Substitutions in a nanobody modelled against ribonuclease VapC

The target was the bacterial ribonuclease VapC, with the sequence: MYLLDTNVISETRQANRADGNVRAWLNTIDPAEMYTSAIVMMELERGVLGMERKDGQQGGILRRWLEEVVKPTFKDRILPIDETTAEICARLHIPDKSPENDAWIAATAKQHGLTLATRNIKDFDHSGVKLINPFETV

The starting nanobody, numbered sequentially and not by an antibody scheme, was: DVQLVESGGGLVQPGGSLRLSCAASGFHLSSYSMGWFRQAPGKEREFIGAIHQIDDSTFYAVSVKGRFTISRDNSKNTLYLQMNSLRPEDTAVYYCAAAHYPMKNEMYYKYWGQGTLVTVSS

Predicted starting complex, target first:
């Protein structure tokens, strides 16, 4: 079972242009095994809000994608932050502080025993979370 | 009460053409990406192609690319499959299906029609 981070979800927006390895990986998994986090949803919403301010037409396209594709795809599989998440996340900042959003995403994956699917393996390899990079063939 | 109903199946000679329709009720077709699948006797269901809900872009299985075309008419709430240059191996029950994220993997599809039979023989 997988937790998809922001860069993996964003790659799926234009399925005909998506990375071939990401598309192949998605074709091998059951969509009921795909989770994401409230922090990832915040990052997606923030990106859509930014584009809506910059370019209303393009922002409208991204808004439709977020509301009509991403949210329904992950319905009931967007994991919240709770006290257990916070305890795990705090440990990722000791001894050395980590980037905040990455720490929350890794903590969510660890809390639920999920494999974190991300392009940026190096950002998470110190966290002890299980990792896969769908942009690579293995 | 979401329903998808395929129609337009029948007997056609090799090299012929046929257009299938998929009428949606209980939802707006524009709120879903749509796919076509087929199942030949004794074989697993296979993906034919899909049309994306946001931009109407299409993609197809290698076996039908260049011969089949997916389109839709949102005002009629209907999906179409235009099949040209038909071959005996295209003989199958054809299904339309709806998904928010259309993939070749049929597990992504939430709603399914009951199918329409296409027979290609001389």
């Amino acid at each position: 079972m997988y937790l998809l981070d922001t860069n993996v979800i964003s790659e799926t927006r234009q399925a005909n242009r998506a990375d071939g390895n990401v598309r192949a990986w998605l074709n091998t998994i059951d969509p009921a095994e795909m989770y994401t986090s409230a922090i990832v949803m915040m990052e997606l919403e923030r990106g859509v809000l930014g584009m809506e301010r910059k370019d209303g037409q393009q922002g409208g396209i991204l808004r439709r994608w977020l509301e009509e594709v991403v949210k329904p795809t992950f319905k009931d599989r967007i994991l919240p932050i709770d006290e257990t998440t916070a305890e795990i996340c705090a440990r990722l900042h000791i001894p050395d502080k980590s980037p905040e959003n990455d720490a929350w995403i890794a903590a969510t994956a660890k809390q639920h025993g999920l494999t974190l699917a991300t392009r940026n393996i190096k950002d998470f390899d110190h966290s002890g979370v299980k990792l896969i990079n769908p942009f690579e063939t293995v | 009460d979401v329903q998808l109903v395929e129609s337009g199946g029948g007997l056609v000679q090799p090299g012929g053409s046929l257009r299938l329709s998929c009428a949606a009720s209980g939802f707006h077709l524009s709120s879903y990406s749509m796919g076509w699948f087929r199942q030949a006797p004794g074989k697993e269901r296979e993906f034919i192609g899909a049309i994306h809900q946001i931009d109407d872009s299409t993609f197809y299985a290698v076996s039908v690319k260049g011969r089949f075309t997916i389109s839709r008419d949102n005002s009629k709430n209907t999906l179409y499959l235009q099949m040209n240059s038909l071959r005996p191996e295209d003989t199958a029950v054809y299904y339309c299906a709806a998904a928010h994220y259309p993939m070749k993997n049929e597990m992504y599809y939430k709603y399914w029609g009951q199918g329409t039979l296409v027979t290609v023989s001389s």

All structures and outcomes described here were computed, and none rested on a measured affinity.

In the variant combining Gln53 to Tyr, Met103 to Leu and Tyr108 to Pro, predicted binding was far weaker than in the starting nanobody, which served as the parent sequence. In the parent, Gln53 of CDR2 lay against target Val69. In CDR3, Met103 covered target Arg23, Leu26 and Asn27, while Tyr108 hydrogen-bonded to the backbone of target Leu26 and rested on Pro31. The variant could not be placed reliably on the target, and the loss could not be assigned to any one substitution.

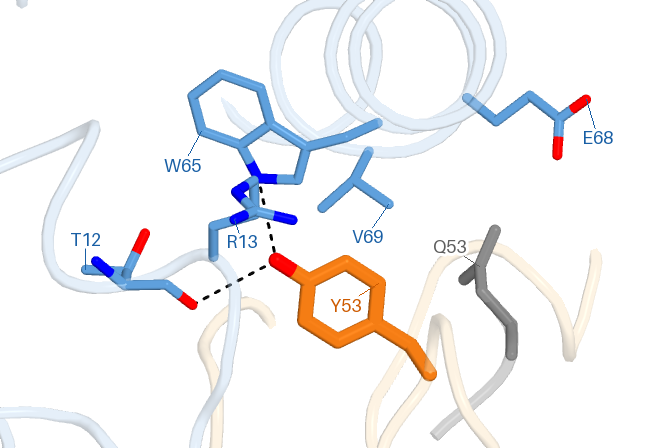
Gln53 to Tyr, with the old side chain in gray, the new one in orange, and target residues including Trp65, Glu68 and Val69 in blue. Only one of the repeated predictions is pictured each time, with dashes for its possible hydrogen bonds; some don't hold up in repeat predictions, and the text doesn't count them.

With Tyr108 to Phe alone, binding was expected to fall far below that of the parent sequence, and no dependable complex emerged. Phenylalanine keeps the aromatic ring but lacks the hydroxyl, which suggested that the hydrogen bond to the backbone of target Leu26 was an important support for the starting interface.

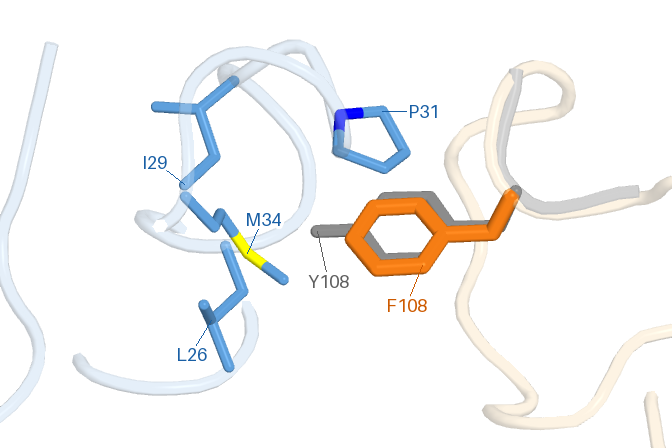
Tyr108 to Phe beside target Leu26, Ile29, Pro31 and Met34.

Lys104 to Glu, in CDR3, greatly improved predicted affinity. The backbone at this position kept its hydrogen bond to target Asn27, although the residue no longer packed against it, and binder His52 lost its contact with target Ala15. These changes did not explain the gain. One possibility was electrostatic, since a negative side chain should suit the neighborhood of target Arg23 better than a positive one, but no salt bridge was seen. This variant became the parent sequence.

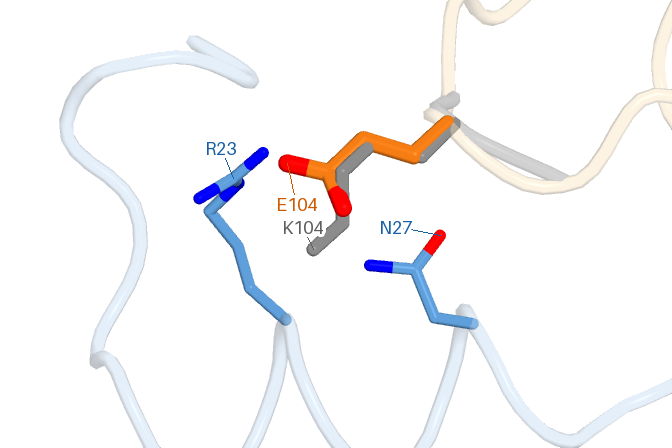
Lys104 to Glu beside target Arg23 and Asn27.

Tyr108 to Phe, now in the Glu104 background, gave a variant predicted to associate less readily than the parent sequence. The new ring stayed on target Pro31 and reached Met34, but gave up the hydrogen bond and the packing with Leu26. The added hydrophobic contact apparently did not repay that loss, and tyrosine was retained.

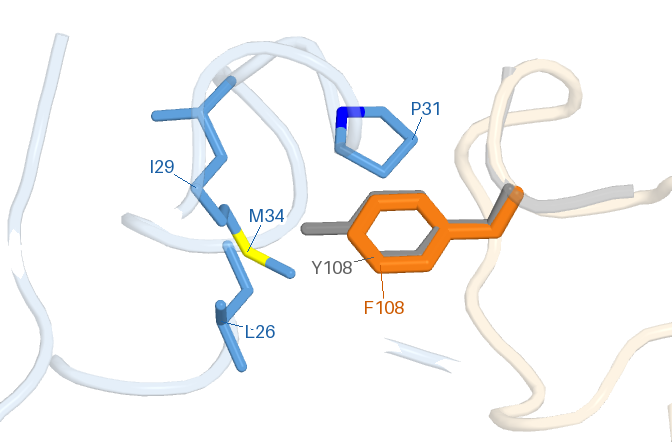
Tyr108 to Phe, with target Leu26, Ile29, Pro31 and Met34 drawn.

After Glu104 to Asn, modelled binding dropped sharply relative to the parent sequence, and the binding mode became uncertain. Glu104 had bonded to target Asn27 through its backbone, which asparagine could equally have supplied. Because the neutral amide and the positive lysine both fared far worse than glutamate, the negative charge itself seemed to matter.

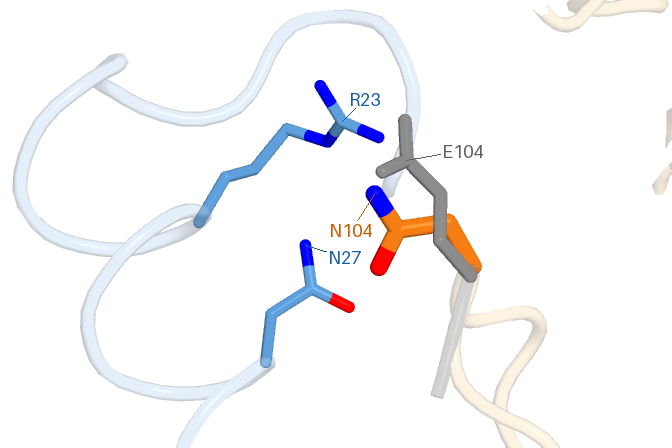
Glu104 to Asn, superposed on the parent pose, near target Arg23 and Asn27.

In the Tyr101 to Glu variant, the computed interaction was far weaker than in the parent sequence. Tyr101, in CDR3, had packed against target Thr12, Ala15 and Leu26 and hydrogen-bonded to the Thr12 backbone. No trustworthy pose was obtained with glutamate, plausibly because a carboxylate is costly to strip of water among these largely nonpolar neighbors.

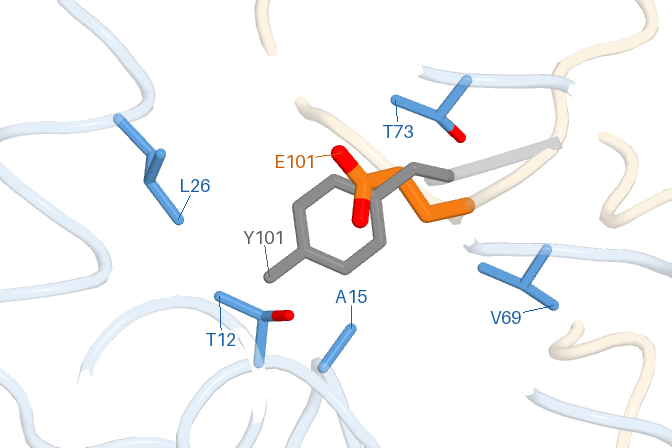
Tyr101 to Glu, superposed on the parent pose, among target Thr12, Ala15, Leu26, Val69 and Thr73.

Once Asn105 to Gln was introduced in CDR3, binding was expected to decrease steeply. Asn105 had lain against target Asn27 and bonded to it through its own backbone, while its side chain bonded to the backbone of target Asn27 and Ile29. Glutamine carries the same amide one methylene further out. The variant had no well-defined position on the target, which suggested that this network depended on the shorter reach of asparagine.

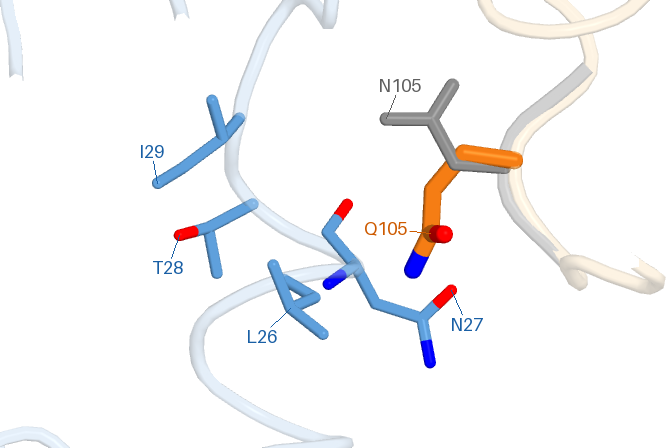
Asn105 to Gln, superposed on the parent pose, alongside target Leu26, Asn27, Thr28 and Ile29.

Together, Gln53 to Leu, Pro102 to Leu and Tyr108 to Phe weakened predicted affinity. Leu53 kept the contact with target Val69 and added a backbone hydrogen bond to Arg64. Leu102 only grazed target Ala15 and Arg23, whereas proline had sat against Ala15, and Phe108 again exchanged target Leu26 for Met34. Binder Tyr101 also gained target Thr73 but lost its bond to Thr12 and its contact with Ala15. The decline resembled that of Tyr108 to Phe alone, leaving the effects of the leucines unresolved.

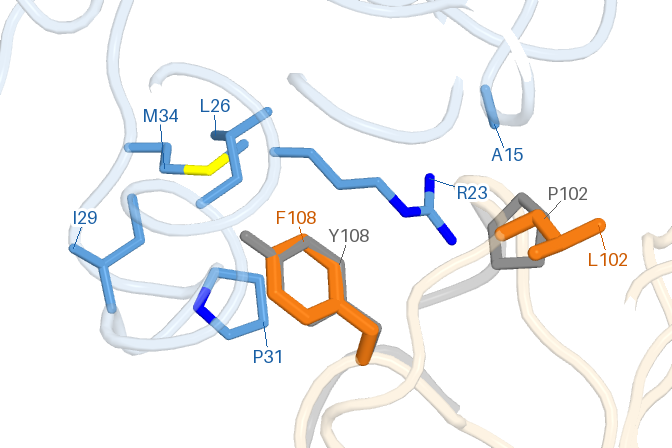
Tyr108 to Phe and Pro102 to Leu, with target Ala15, Arg23, Leu26, Pro31 and Met34.

The variant carrying Phe59 to Tyr, His100 to Leu and Pro102 to Leu was predicted to associate far less readily than the parent sequence. Phe59, in CDR2, had only brushed target Asn16 and Arg23. In CDR3, His100 had bonded to the backbone of target Glu68 and leaned on Pro72, and Pro102 had met target Ala15. Leucine cannot make the histidine's hydrogen bond, but the complex was too uncertain to interpret and the three effects could not be separated.

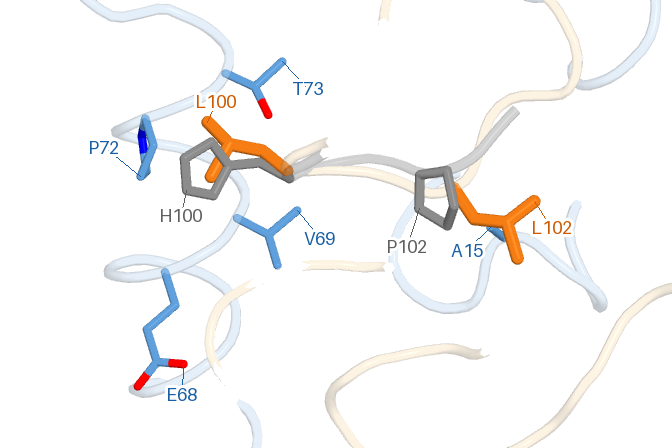
His100 to Leu and Pro102 to Leu, superposed on the parent pose, near target Ala15, Glu68 and Pro72.

According to the model, Pro102 to Val left binding at about the level of the parent sequence. Valine made no lasting contact with the target, and binder Ile54 lost target Val69. However, binder His52 took over the contact with target Ala15, and Glu104 gained packing and a side-chain hydrogen bond with target Asn27. These shifts may have offset one another, and proline was kept.

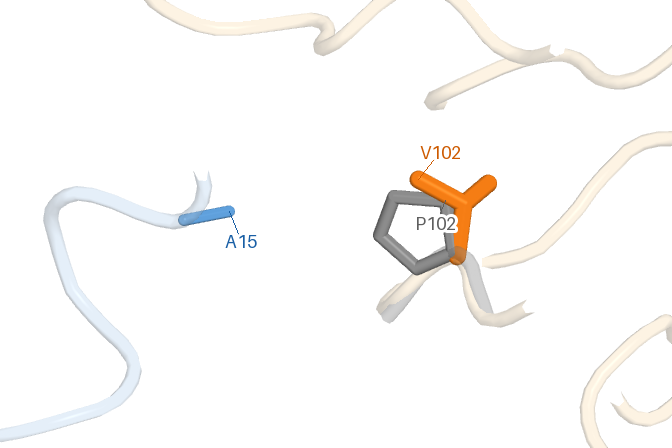
Pro102 to Val beside target Ala15.

In the variant with His28 to Thr, Gln53 to Gly and Tyr108 to Phe, the modelled interaction was far weaker than in the parent sequence. His28, in CDR1, had made no persistent contact with the target. Glycine removed the side chain that had met target Val69, and phenylalanine removed the hydroxyl bonded to target Leu26. Either loss could have contributed, but no reliable structure was available to distinguish them.

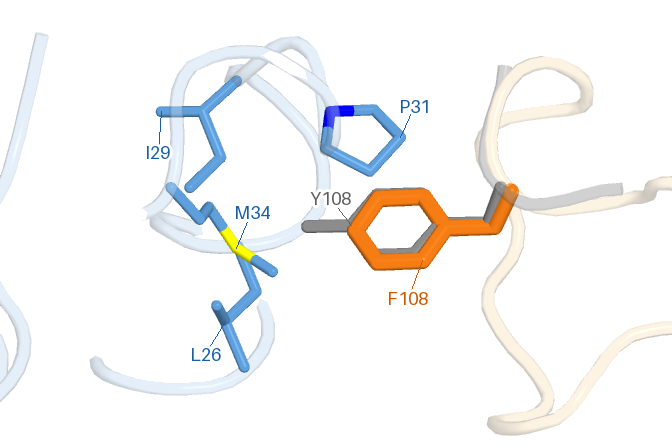
Tyr108 to Phe near target Leu26, Ile29, Pro31 and Met34.

With Tyr101 to Leu, binding was expected to increase relative to the parent sequence. Leucine packed against target Thr12 and Thr73, giving up the tyrosine's hydrogen bond and its contacts with Ala15 and Leu26. Elsewhere, binder His52 met target Ala15, while binder Phe59 packed against target Arg23 and the backbone of binder Pro102 bonded to that arginine. Set beside the glutamate result, this suggested that the site favored a hydrophobic residue, and that a smaller one let its neighbors settle closer. This variant became the parent sequence.

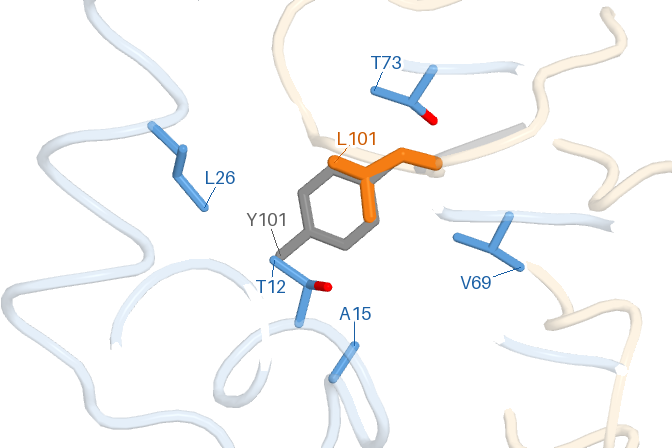
Tyr101 to Leu among target Thr12, Ala15, Leu26, Val69 and Thr73.

His52 to Asp, in CDR2, left predicted affinity roughly unchanged. Histidine had rested on target Ala15, whereas aspartate only skimmed Arg13 and Ala15. The backbone of binder Gln53 gained a bond to target Arg64, and binder Ser57 and Phe59 engaged target Asn16. Against this, binder Leu101 lost target Thr73 and binder Pro102 lost its bond to target Arg23. Gains in CDR2 appeared to balance losses in CDR3, and histidine was retained.

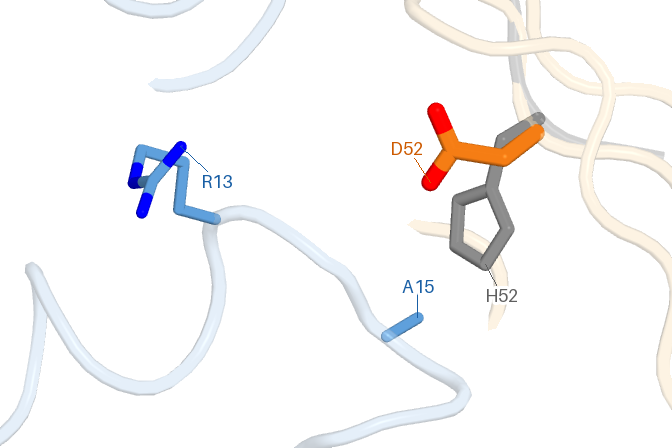
His52 to Asp beside target Arg13 and Ala15.

Ile54 to Met, His100 to Asp and Tyr108 to Ala gave a variant predicted to associate far less readily than the parent sequence. Ile54, in CDR2, had nestled against target Arg64, Trp65 and Val69, its backbone bonded to Arg64. Methionine may have fitted this patch poorly, aspartate would have brought a like charge near target Glu68, and alanine lacked the ring that had covered target Leu26, Pro31 and Met34. The complex was poorly defined, and none of these explanations could be singled out.

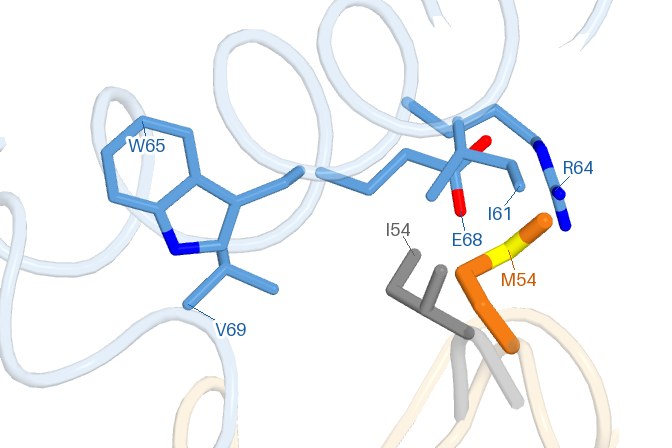
Ile54 to Met, superposed on the parent pose, near target Ile61, Arg64, Trp65, Glu68 and Val69.

After Met103 to His, computed binding moved sharply downward, and the nanobody's placement became doubtful. The flexible, nonpolar methionine had stretched across target Arg23, Leu26 and Asn27. A rigid, more polar imidazole was probably less able to follow that helical surface.

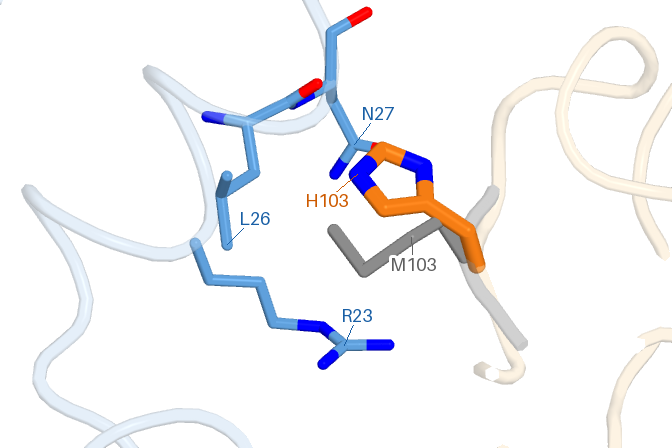
Met103 to His, superposed on the parent pose, beside target Arg23, Leu26 and Asn27.

In the His100 to Leu variant, predicted binding was weaker than in the parent sequence. Leucine preserved the packing against target Pro72 but not the hydrogen bond to the Glu68 backbone. Further along the binder loop, Leu101 lost target Thr73, and Pro102 and Asn105 lost their bonds to target Arg23 and Ile29, respectively. The histidine therefore seemed to help hold much of CDR3 in place.

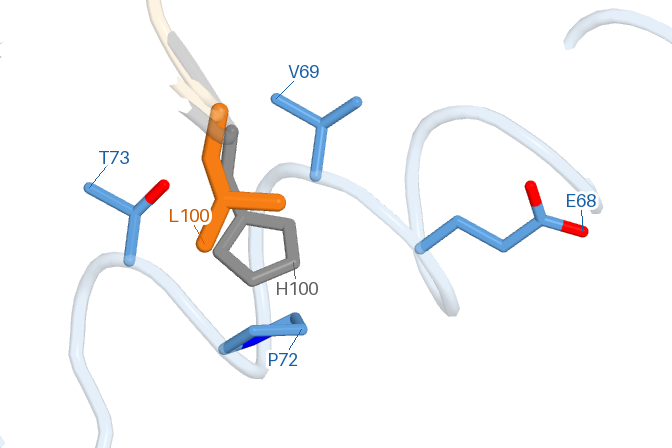
His100 to Leu beside target Glu68, Val69, Pro72 and Thr73.

Once His52 to Asp, Met107 to Arg and Tyr108 to Phe were combined, binding was expected to increase relative to the parent sequence. Met107, in CDR3, had lain against target Asp30 and Pro31, and arginine kept the Pro31 contact while forming a salt bridge with Asp30. Phe108 retained target Pro31 and Met34 but lost Leu26, and Asp52 left target Ala15 and scarcely reached Arg13. The backbones of binder Gln53 and Thr58 gained bonds to target Arg64 and Asn16, respectively, binder Phe59 shifted from target Arg23 to Ala15, and binder Met103 lost target Asn27. Since Asp52 alone had been neutral and Phe108 alone harmful in earlier backgrounds, the salt bridge was a plausible source of the gain, but Arg107 was never tested by itself. All three substitutions were carried forward.

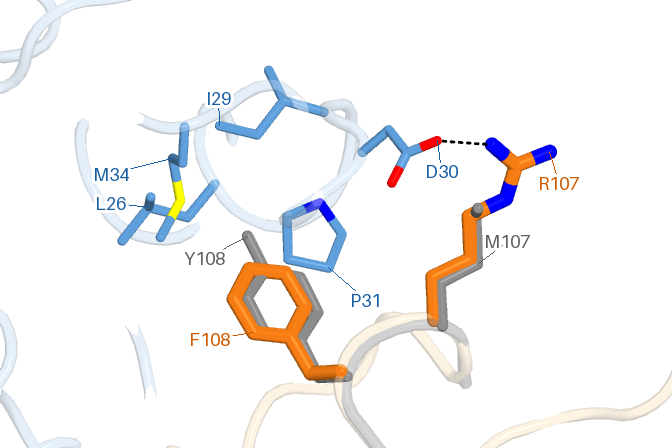
Tyr108 to Phe and Met107 to Arg, with target Leu26, Ile29, Asp30, Pro31 and Met34.

This variant was the best of the series, with a confidently modelled interface and predicted binding far above that of the starting nanobody. It differed from the start by Asp52, Leu101, Glu104, Arg107 and Phe108, and its sequence was: DVQLVESGGGLVQPGGSLRLSCAASGFHLSSYSMGWFRQAPGKEREFIGAIDQIDDSTFYAVSVKGRFTISRDNSKNTLYLQMNSLRPEDTAVYYCAAAHLPMENERFYKYWGQGTLVTVSS

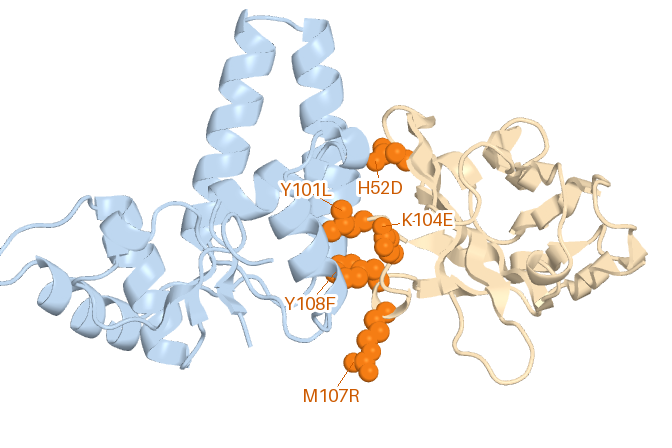
The final complex, with the target in pale blue, the nanobody in pale orange, and the side chains that differ from the start as orange spheres.

Overall, the predictions favored an interface carried by CDR3, with support from binder Gln53 and Ile54 around target Arg64 and Val69. Single substitutions pointed to a hydrogen-bonding histidine at binder position 100, a compact hydrophobic residue at 101, a flexible nonpolar methionine at 103, a negative charge at 104 and the short amide of asparagine at 105. Position 52 tolerated aspartate, and 102 tolerated valine. At 108 the models preferred tyrosine, and phenylalanine came out ahead only in company with Asp52 and an Arg107 paired with target Asp30. They disfavored a carboxylate at 101, histidine at 103, lysine or asparagine at 104, a longer amide at 105, and any uncompensated loss of the hydrogen bonds from positions 100 and 108 to the target backbone.